The target was a SufE family protein from Balneatrix alpica: MTAITQADALMQLRQHPWLEQSRATLLQPLMQANGWEGRYRELMRLGKELPALPATLLAQAEPIQGCESAVNWVYGLAEDQRFYCWLDGDARIIKGLLAILLLQVNGQPLAQLQTWDGAEDFAALQLERHLSPSRGNGLRLIRQRIQAAISELSQPS

The starting binder was a nanobody (VHH) of 121 residues: QVQLVESGGGLVQAGGSLRLSCAASGFTSDELIVWWYRQAPGKEREWVAAIHPLTGNIWYADSVKGRFTISRDNAKNTVYLQMNSLKPEDTAVYYCNVDDLDSTDDDADYWGQGTQVTVSA

Modelled complex:
Amino acid sequence: MTAITQADALMQLRQHPWLEQSRATLLQPLMQANGWEGRYRELMRLGKELPALPATLLAQAEPIQGCESAVNWVYGLAEDQRFYCWLDGDARIIKGLLAILLLQVNGQPLAQLQTWDGAEDFAALQLERHLSPSRGNGLRLIRQRIQAAISELSQPS
Amino acid sequence: QVQLVESGGGLVQAGGSLRLSCAASGFTSDELIVWWYRQAPGKEREWVAAIHPLTGNIWYADSVKGRFTISRDNAKNTVYLQMNSLKPEDTAVYYCNVDDLDSTDDDADYWGQGTQVTVSA
């Protein structure tokens, strides 16, 4: 599946509610949580607040292959040379993980995303030790798919 | 339906032991975290111990490390909290909580009714 290129669909990608808020503000409760239990609860809360994929974009959504739970997304490069996307999933833990990834990439200049691998926040928060092997694998596949999209959008055509 | 039943509470003298049980039923997923919380009168509920039954990972709050042990019996679908060297400060209602990480229901966070533990001086 290729990137969204239609002007009205690209405009809708740029209406993601979290684009009007700072990443630091949205992540602050998670980053400041005390201990493992606090971080876990804030991750679940963040995932619960993840904006759902709008119905008007669903027909264009791509599933991310290989994940055990449903993960869907749409993405595109706008005229301002910034990457925009909506990420959505059905399982509570997956929504938390997607929220962290979304906040790293959405609305960022494509040039700045060339070295993005998505690992930093998860290591700093020690979240990977709390995932089953299948969930850790799913997170890696999601990160790889986003990296592939960034690479694809960076190629001349 | 998801159901949680705690048992094993009671009155014990300081230095004694109790074993709490949390019998769980009705879950459709193995991606769960089982928590023990406690709440003393006039205090906020606090986390005590947790276990991820699938991975076997176990966590303890600092206040109970070395004194409490969480374990599971998958055949009985039951999680235990063995409480040794009990102190009057451990007096509280103890609750089990199950958090279903794979649920598509954002409110799949289940609580038992609690069991009273009272530790006399």

Residues are numbered sequentially along each chain, without an antibody numbering scheme. All structures and outcomes described here were predicted by computation, and none was measured.

The site was largely helical and rich in basic residues. The target's helices supplied W36, E37, Y40, R41, K48, R92, I93, R129, H130, P133 and R135, and its loops supplied S69, D90, A91, L131 and S132. In the starting design, the binder's acidic CDR3 lay against target R41, K48, R92 and R135. CDR1 and the framework met the stretch from target W36 to R41, while CDR1 and CDR2 also reached the region around S132. Each variant was compared with the working design, the best found up to that point, which was initially the starting sequence.

## Variant 1: D107E

The CDR3 substitution D107E scored level with the working design and was not kept. Binder D107 had formed a salt bridge with target K48, whereas the longer glutamate found no steady partner. This suggested that the bridge contributed little.

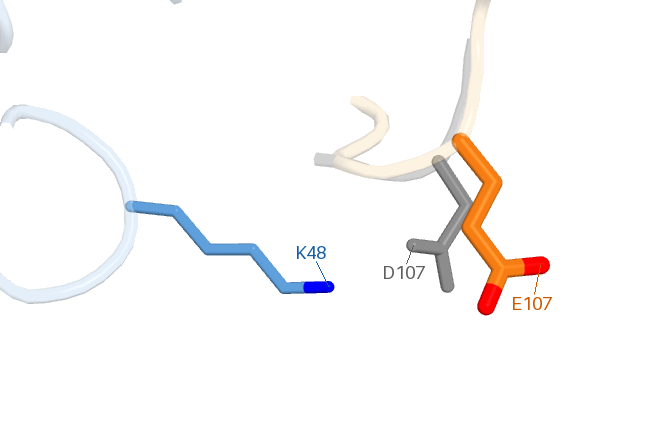
D107E is shown near target K48, with the old side chain in gray, the new one in orange and target residues in blue. Only one of the repeated predictions is pictured each time, with dashes for its possible hydrogen bonds; the text follows the consensus of the predictions, so the two can differ.

## Variant 2: T104S

T104S, also in CDR3, was disfavored by the calculation and set aside. The threonine had rested against target D90, and with serine the complex could not be modelled reliably. The missing methyl group may have helped seat the loop in this background.

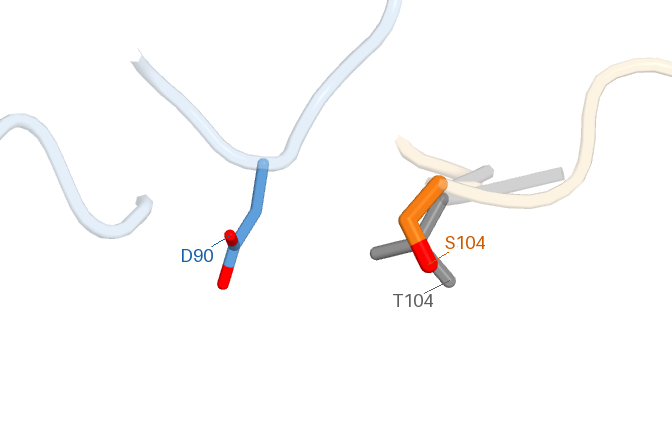
T104S is shown beside target D90.

## Variant 3: D102S

D102S left the assessment essentially unchanged and was not adopted. In CDR3, the aspartate's salt bridge with target R135 gave way to glancing contacts with A91 and R135. Meanwhile binder E31 gave up its hydrogen bond to target S132 and paired with R135, possibly compensating for the lost charge.

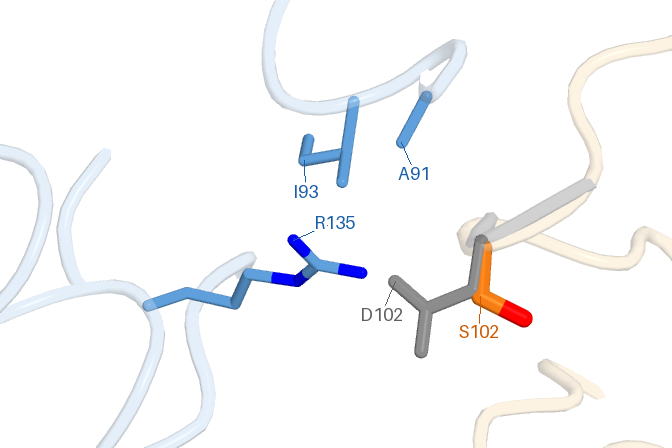
D102S is shown with target A91, I93 and R135.

## Variant 4: T55A

In CDR2, T55A was neither favored nor disfavored, so threonine stayed. Alanine lost the packing against target S132, while binder W35 gained contact with target R41. The threonine's contact appeared dispensable.

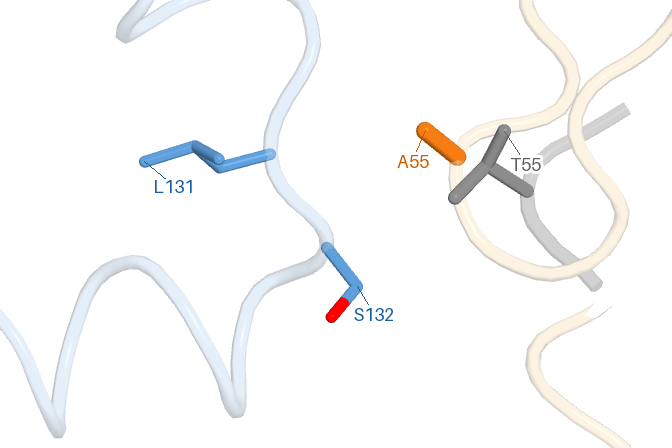
T55A is shown near target L131 and S132.

## Variant 5: D106P

The CDR3 substitution D106P scored above the working design and was carried forward. Aspartate had lain against target K48 and formed a salt bridge with K95. Proline kept the K48 contact and lost the bridge, but its backbone gained a hydrogen bond to target R92. Elsewhere, binder E31 settled against target R135 and binder A50 against target W36. A loop better placed around R92 plausibly outweighed the lost charge pair.

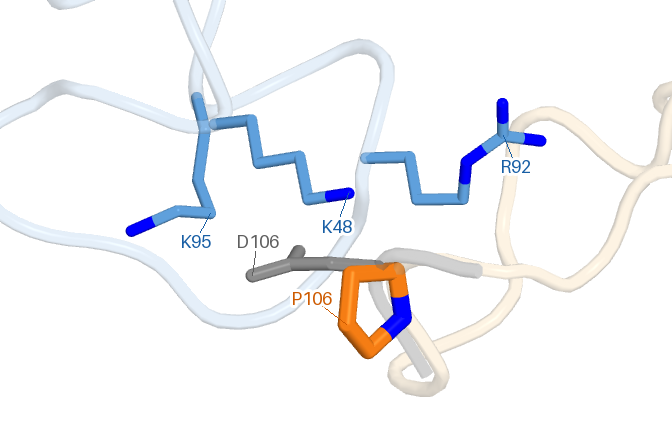
D106P is shown with target K48, R92 and K95.

## Variant 6: D109N

D109N made no appreciable difference and was not retained. By this stage the CDR3 aspartate only grazed target R41, and asparagine similarly grazed R41 and R92. With no firm pairing to lose, the charge apparently mattered little.

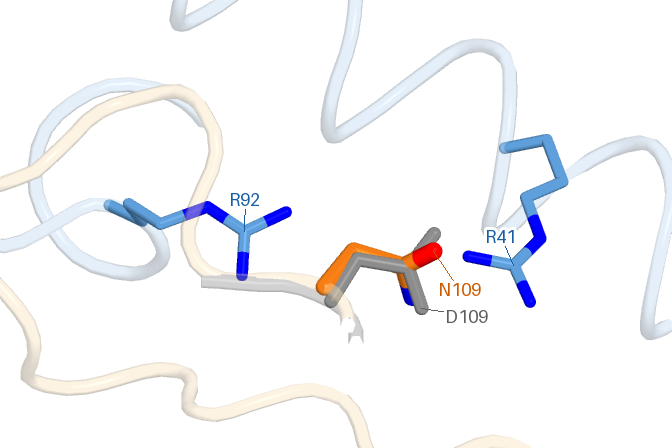
D109N is shown near target R41 and R92.

## Variant 7: L101A

L101A scored about the same as the working design, and the CDR3 leucine remained. It had packed against target Y40, M44 and I93. Alanine kept only the I93 packing but preserved the backbone-to-backbone hydrogen bonds with target R92 and I93. Binder D99 lost its hydrogen bond to target Y40, and binder Y37 gained packing against target E37. The main chain at position 101 seemed to matter more than the hydrophobic bulk.

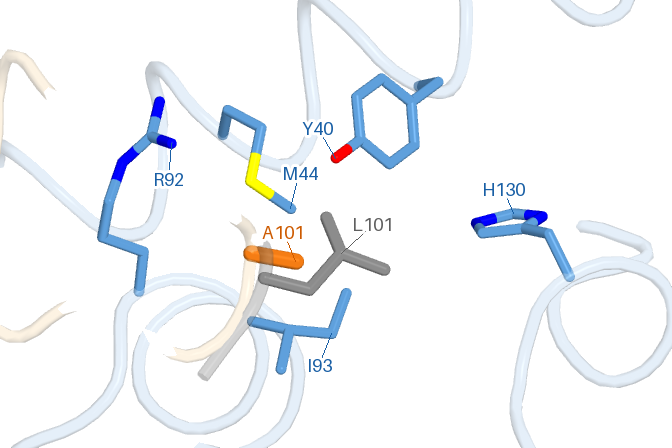
L101A is shown with target Y40, M44, R92, I93 and H130.

## Variant 8: D102K

The calculation disfavored D102K, which was dropped. Lysine exchanged the salt bridge with target R135 for one with target E68, and binder E31 again left target S132 to pair with R135. Since neutral serine had been tolerated, the likely problem was a long, positive side chain near R135, more than the absence of aspartate.

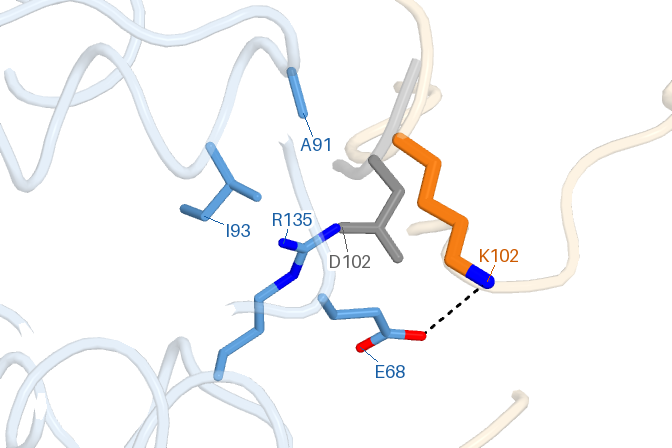
D102K is shown with target E68, A91, I93 and R135.

## Variant 9: D102P

D102P scored far below the working design and was discarded. No dependable binding geometry emerged, and loss of the bridge to target R135 alone could not explain this, given the serine result. Proline restricts the backbone and may have distorted the flanking binder residues L101 and S103, which hydrogen-bonded to the target's main chain.

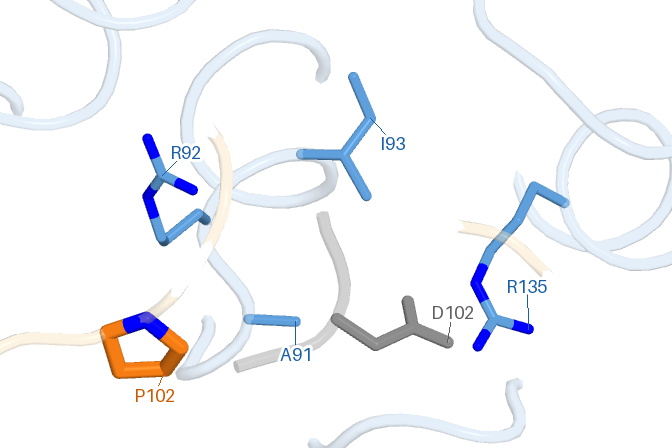
D102P is laid onto the earlier design's pose, with target A91, R92, I93 and R135.

## Variant 10: T55P

T55P was disfavored and was not kept. The threonine now only brushed target L131, S132 and P133, yet proline left the binder's placement uncertain. Because alanine had been accepted here, a strained CDR2 backbone was a likelier cause than lost side-chain contact.

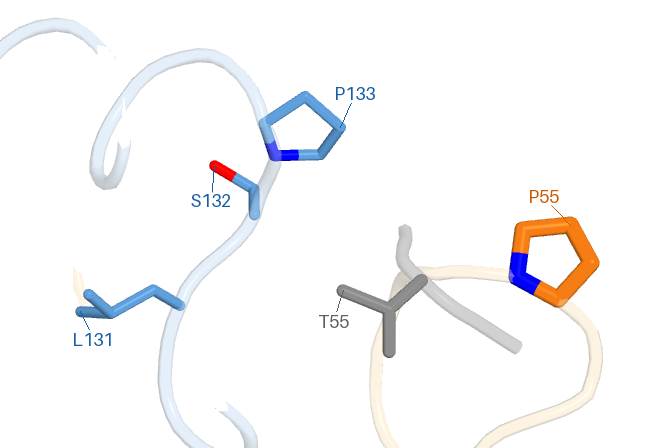
T55P is laid onto the earlier design's pose, with target L131, S132 and P133.

## Variant 11: L54A

The neighboring CDR2 substitution L54A scored on a par with the working design and was not adopted. Leucine's packing against target S132 disappeared, but binder E31 gained packing there, and the backbone of binder I58 formed a hydrogen bond to target R129. A small polar serine probably offered leucine little hydrophobic surface to bury.

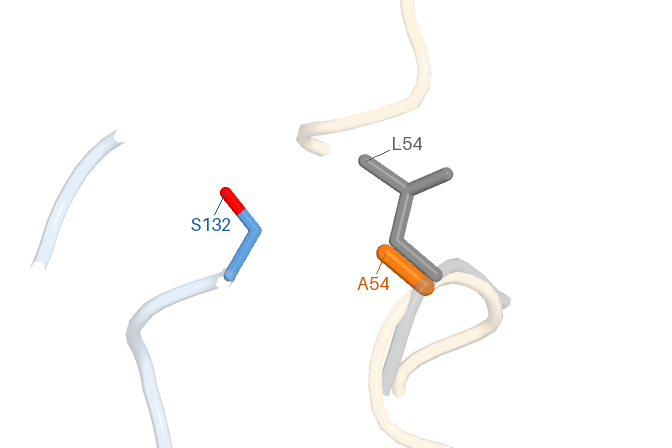
L54A is shown near target S132.

## Variant 12: N97Q

N97Q, at the base of CDR3, was favored by the calculation and joined D106P in the working design. Asparagine had hydrogen-bonded to target R41 at the start but by now made only marginal contact. Glutamine, one methylene longer, restored a hydrogen bond. The extra reach was the probable benefit, and the gain came despite binder D99 losing its salt bridge with target R92.

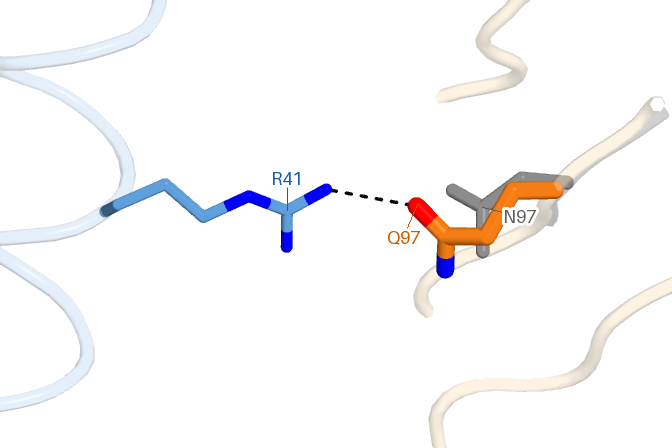
N97Q is shown with target R41.

## Variant 13: D105S

D105S scored far below the working design and was rejected. Both residues at this CDR3 position made only faint contact with target R92, so the contacts did not explain the drop. The aspartate may have supported the loop's shape or complemented the site's positive charge from a distance.

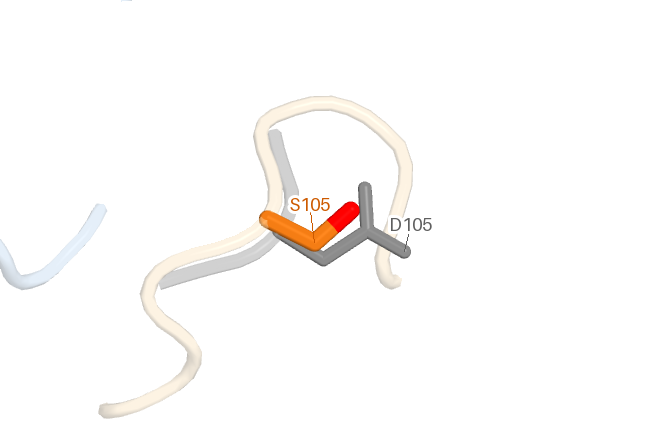
D105S is shown alone, with no target residue close enough to be drawn.

## Variant 14: D99S

The calculation favored D99S, and this CDR3 substitution entered the working design. Serine retained the packing and hydrogen bond with target Y40 while giving up the salt bridge with R41. Binder D109 took up a bridge with target R41, and binder Y37 gained packing against target E37. A small hydroxyl side chain apparently sufficed for Y40, and removing one carboxylate may have let another approach the arginine.

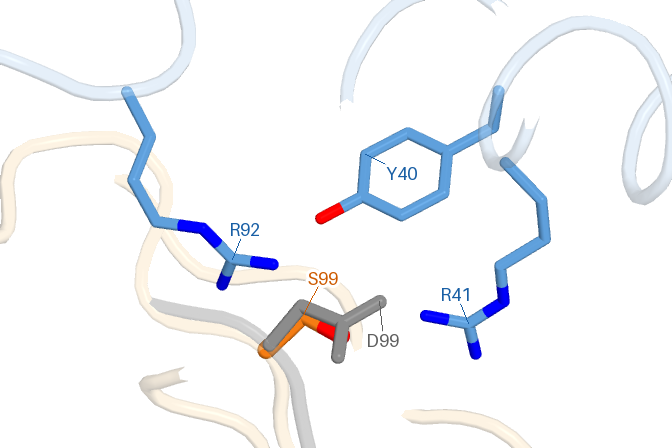
D99S is shown with target Y40, R41 and R92.

## Variant 15: S103F

S103F was strongly disfavored and was not carried forward. The CDR3 serine had shared a backbone-to-backbone hydrogen bond with target R92, and phenylalanine yielded no trustworthy model of the complex. So close an approach of the two main chains probably left little room for an aromatic ring.

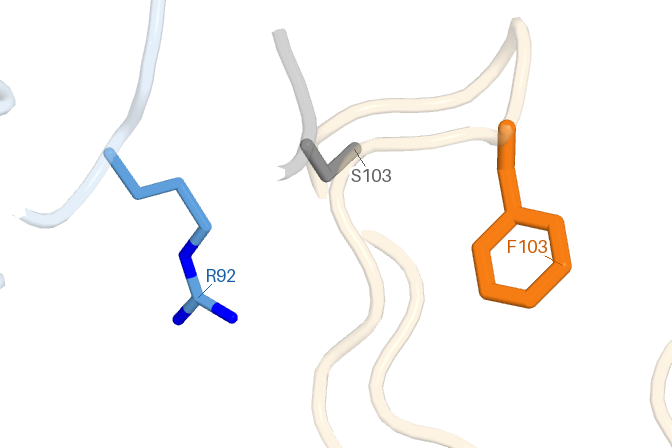
S103F is laid onto the earlier design's pose beside target R92.

## Variant 16: T104S

Tested on the working design containing N97Q/D99S/D106P, T104S scored about level and was not kept. Packing against target D90 dwindled to a light touch, and binder S99 lost its hydrogen bond to target Y40. The same substitution had been disfavored in the starting design, so the intervening changes may have made the loop less reliant on this methyl group.

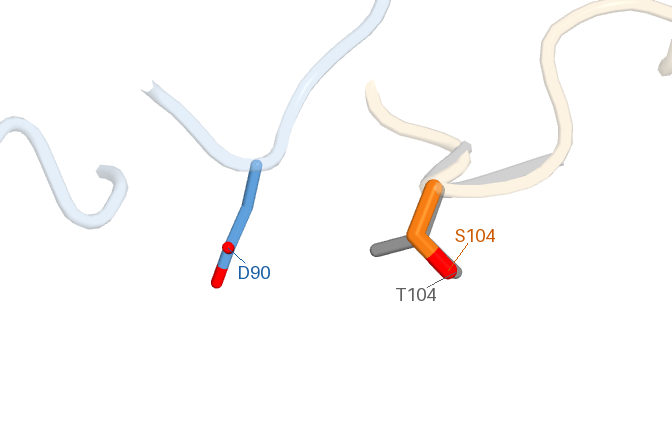
T104S is shown beside target D90 in the later background.

## Variant 17: P106Q

P106Q scored neither above nor below the working design, and proline remained. Glutamine preserved the packing against target K48 and the backbone hydrogen bond to R92. It added packing against target R92 and K95 and a hydrogen bond to the backbone of target D90, without net benefit. The earlier gain at this position therefore seemed not to require proline's ring, and may have come from the backbone hydrogen bond that both residues made and aspartate lacked.

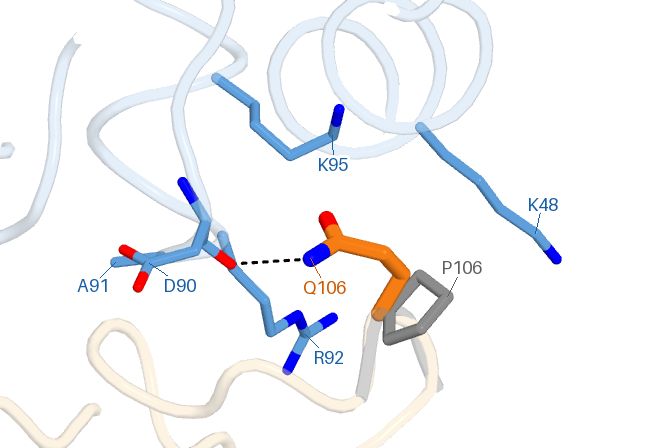
P106Q is shown with target K48, D90, A91, R92 and K95.

## The resulting design

The best design overall carried N97Q/D99S/D106P: QVQLVESGGGLVQAGGSLRLSCAASGFTSDELIVWWYRQAPGKEREWVAAIHPLTGNIWYADSVKGRFTISRDNAKNTVYLQMNSLKPEDTAVYYCQVSDLDSTDPDADYWGQGTQVTVSA

It scored far above the starting design, and its interface was predicted with confidence. All three substitutions lay in CDR3, and two removed an aspartate even though the site was basic.

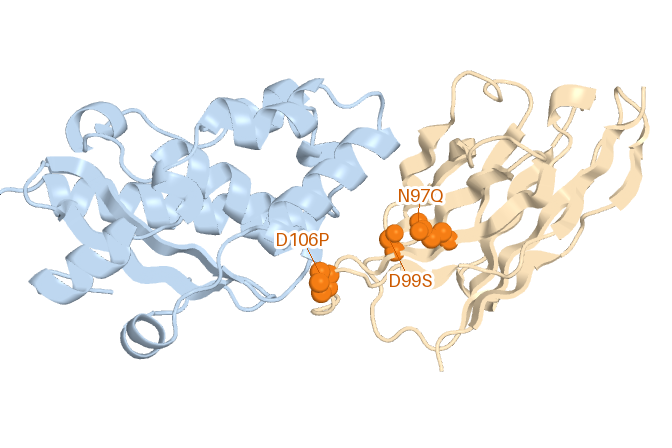
The whole final complex is shown with the target in pale blue, the binder in pale orange and the side chains that differ from the start as orange spheres.

## What the target asks of a binder

The predictions favored a CDR3 whose backbone was held against target R92 and I93, through hydrogen bonds from binder positions 100, 101, 103, 106 and 108. Within this loop they favored proline or glutamine over aspartate at 106, serine over a bulky aromatic at 103, and aspartate over serine at 105. Threonine was the safer choice at 104, while leucine and alanine both served at 101.

Around target Y40 and R41, the calculation preferred neutral polar side chains of suitable length: glutamine at binder position 97 to reach R41, and serine at 99 to bond with Y40. Binder I33, W35, Y37, W47 and W59 covered the target surface from W36 to R41, but they were never varied, so their importance was inferred from contacts alone.

Individual salt bridges were a poor guide, since those from binder positions 99, 102, 106 and 107 could each be lost without a predicted penalty. The packing of binder L54 and T55 against target S132 was similarly expendable. The predictions argued against lysine at binder position 102, near target R135, and against proline at 55 or 102, where the backbone probably needed to keep its shape.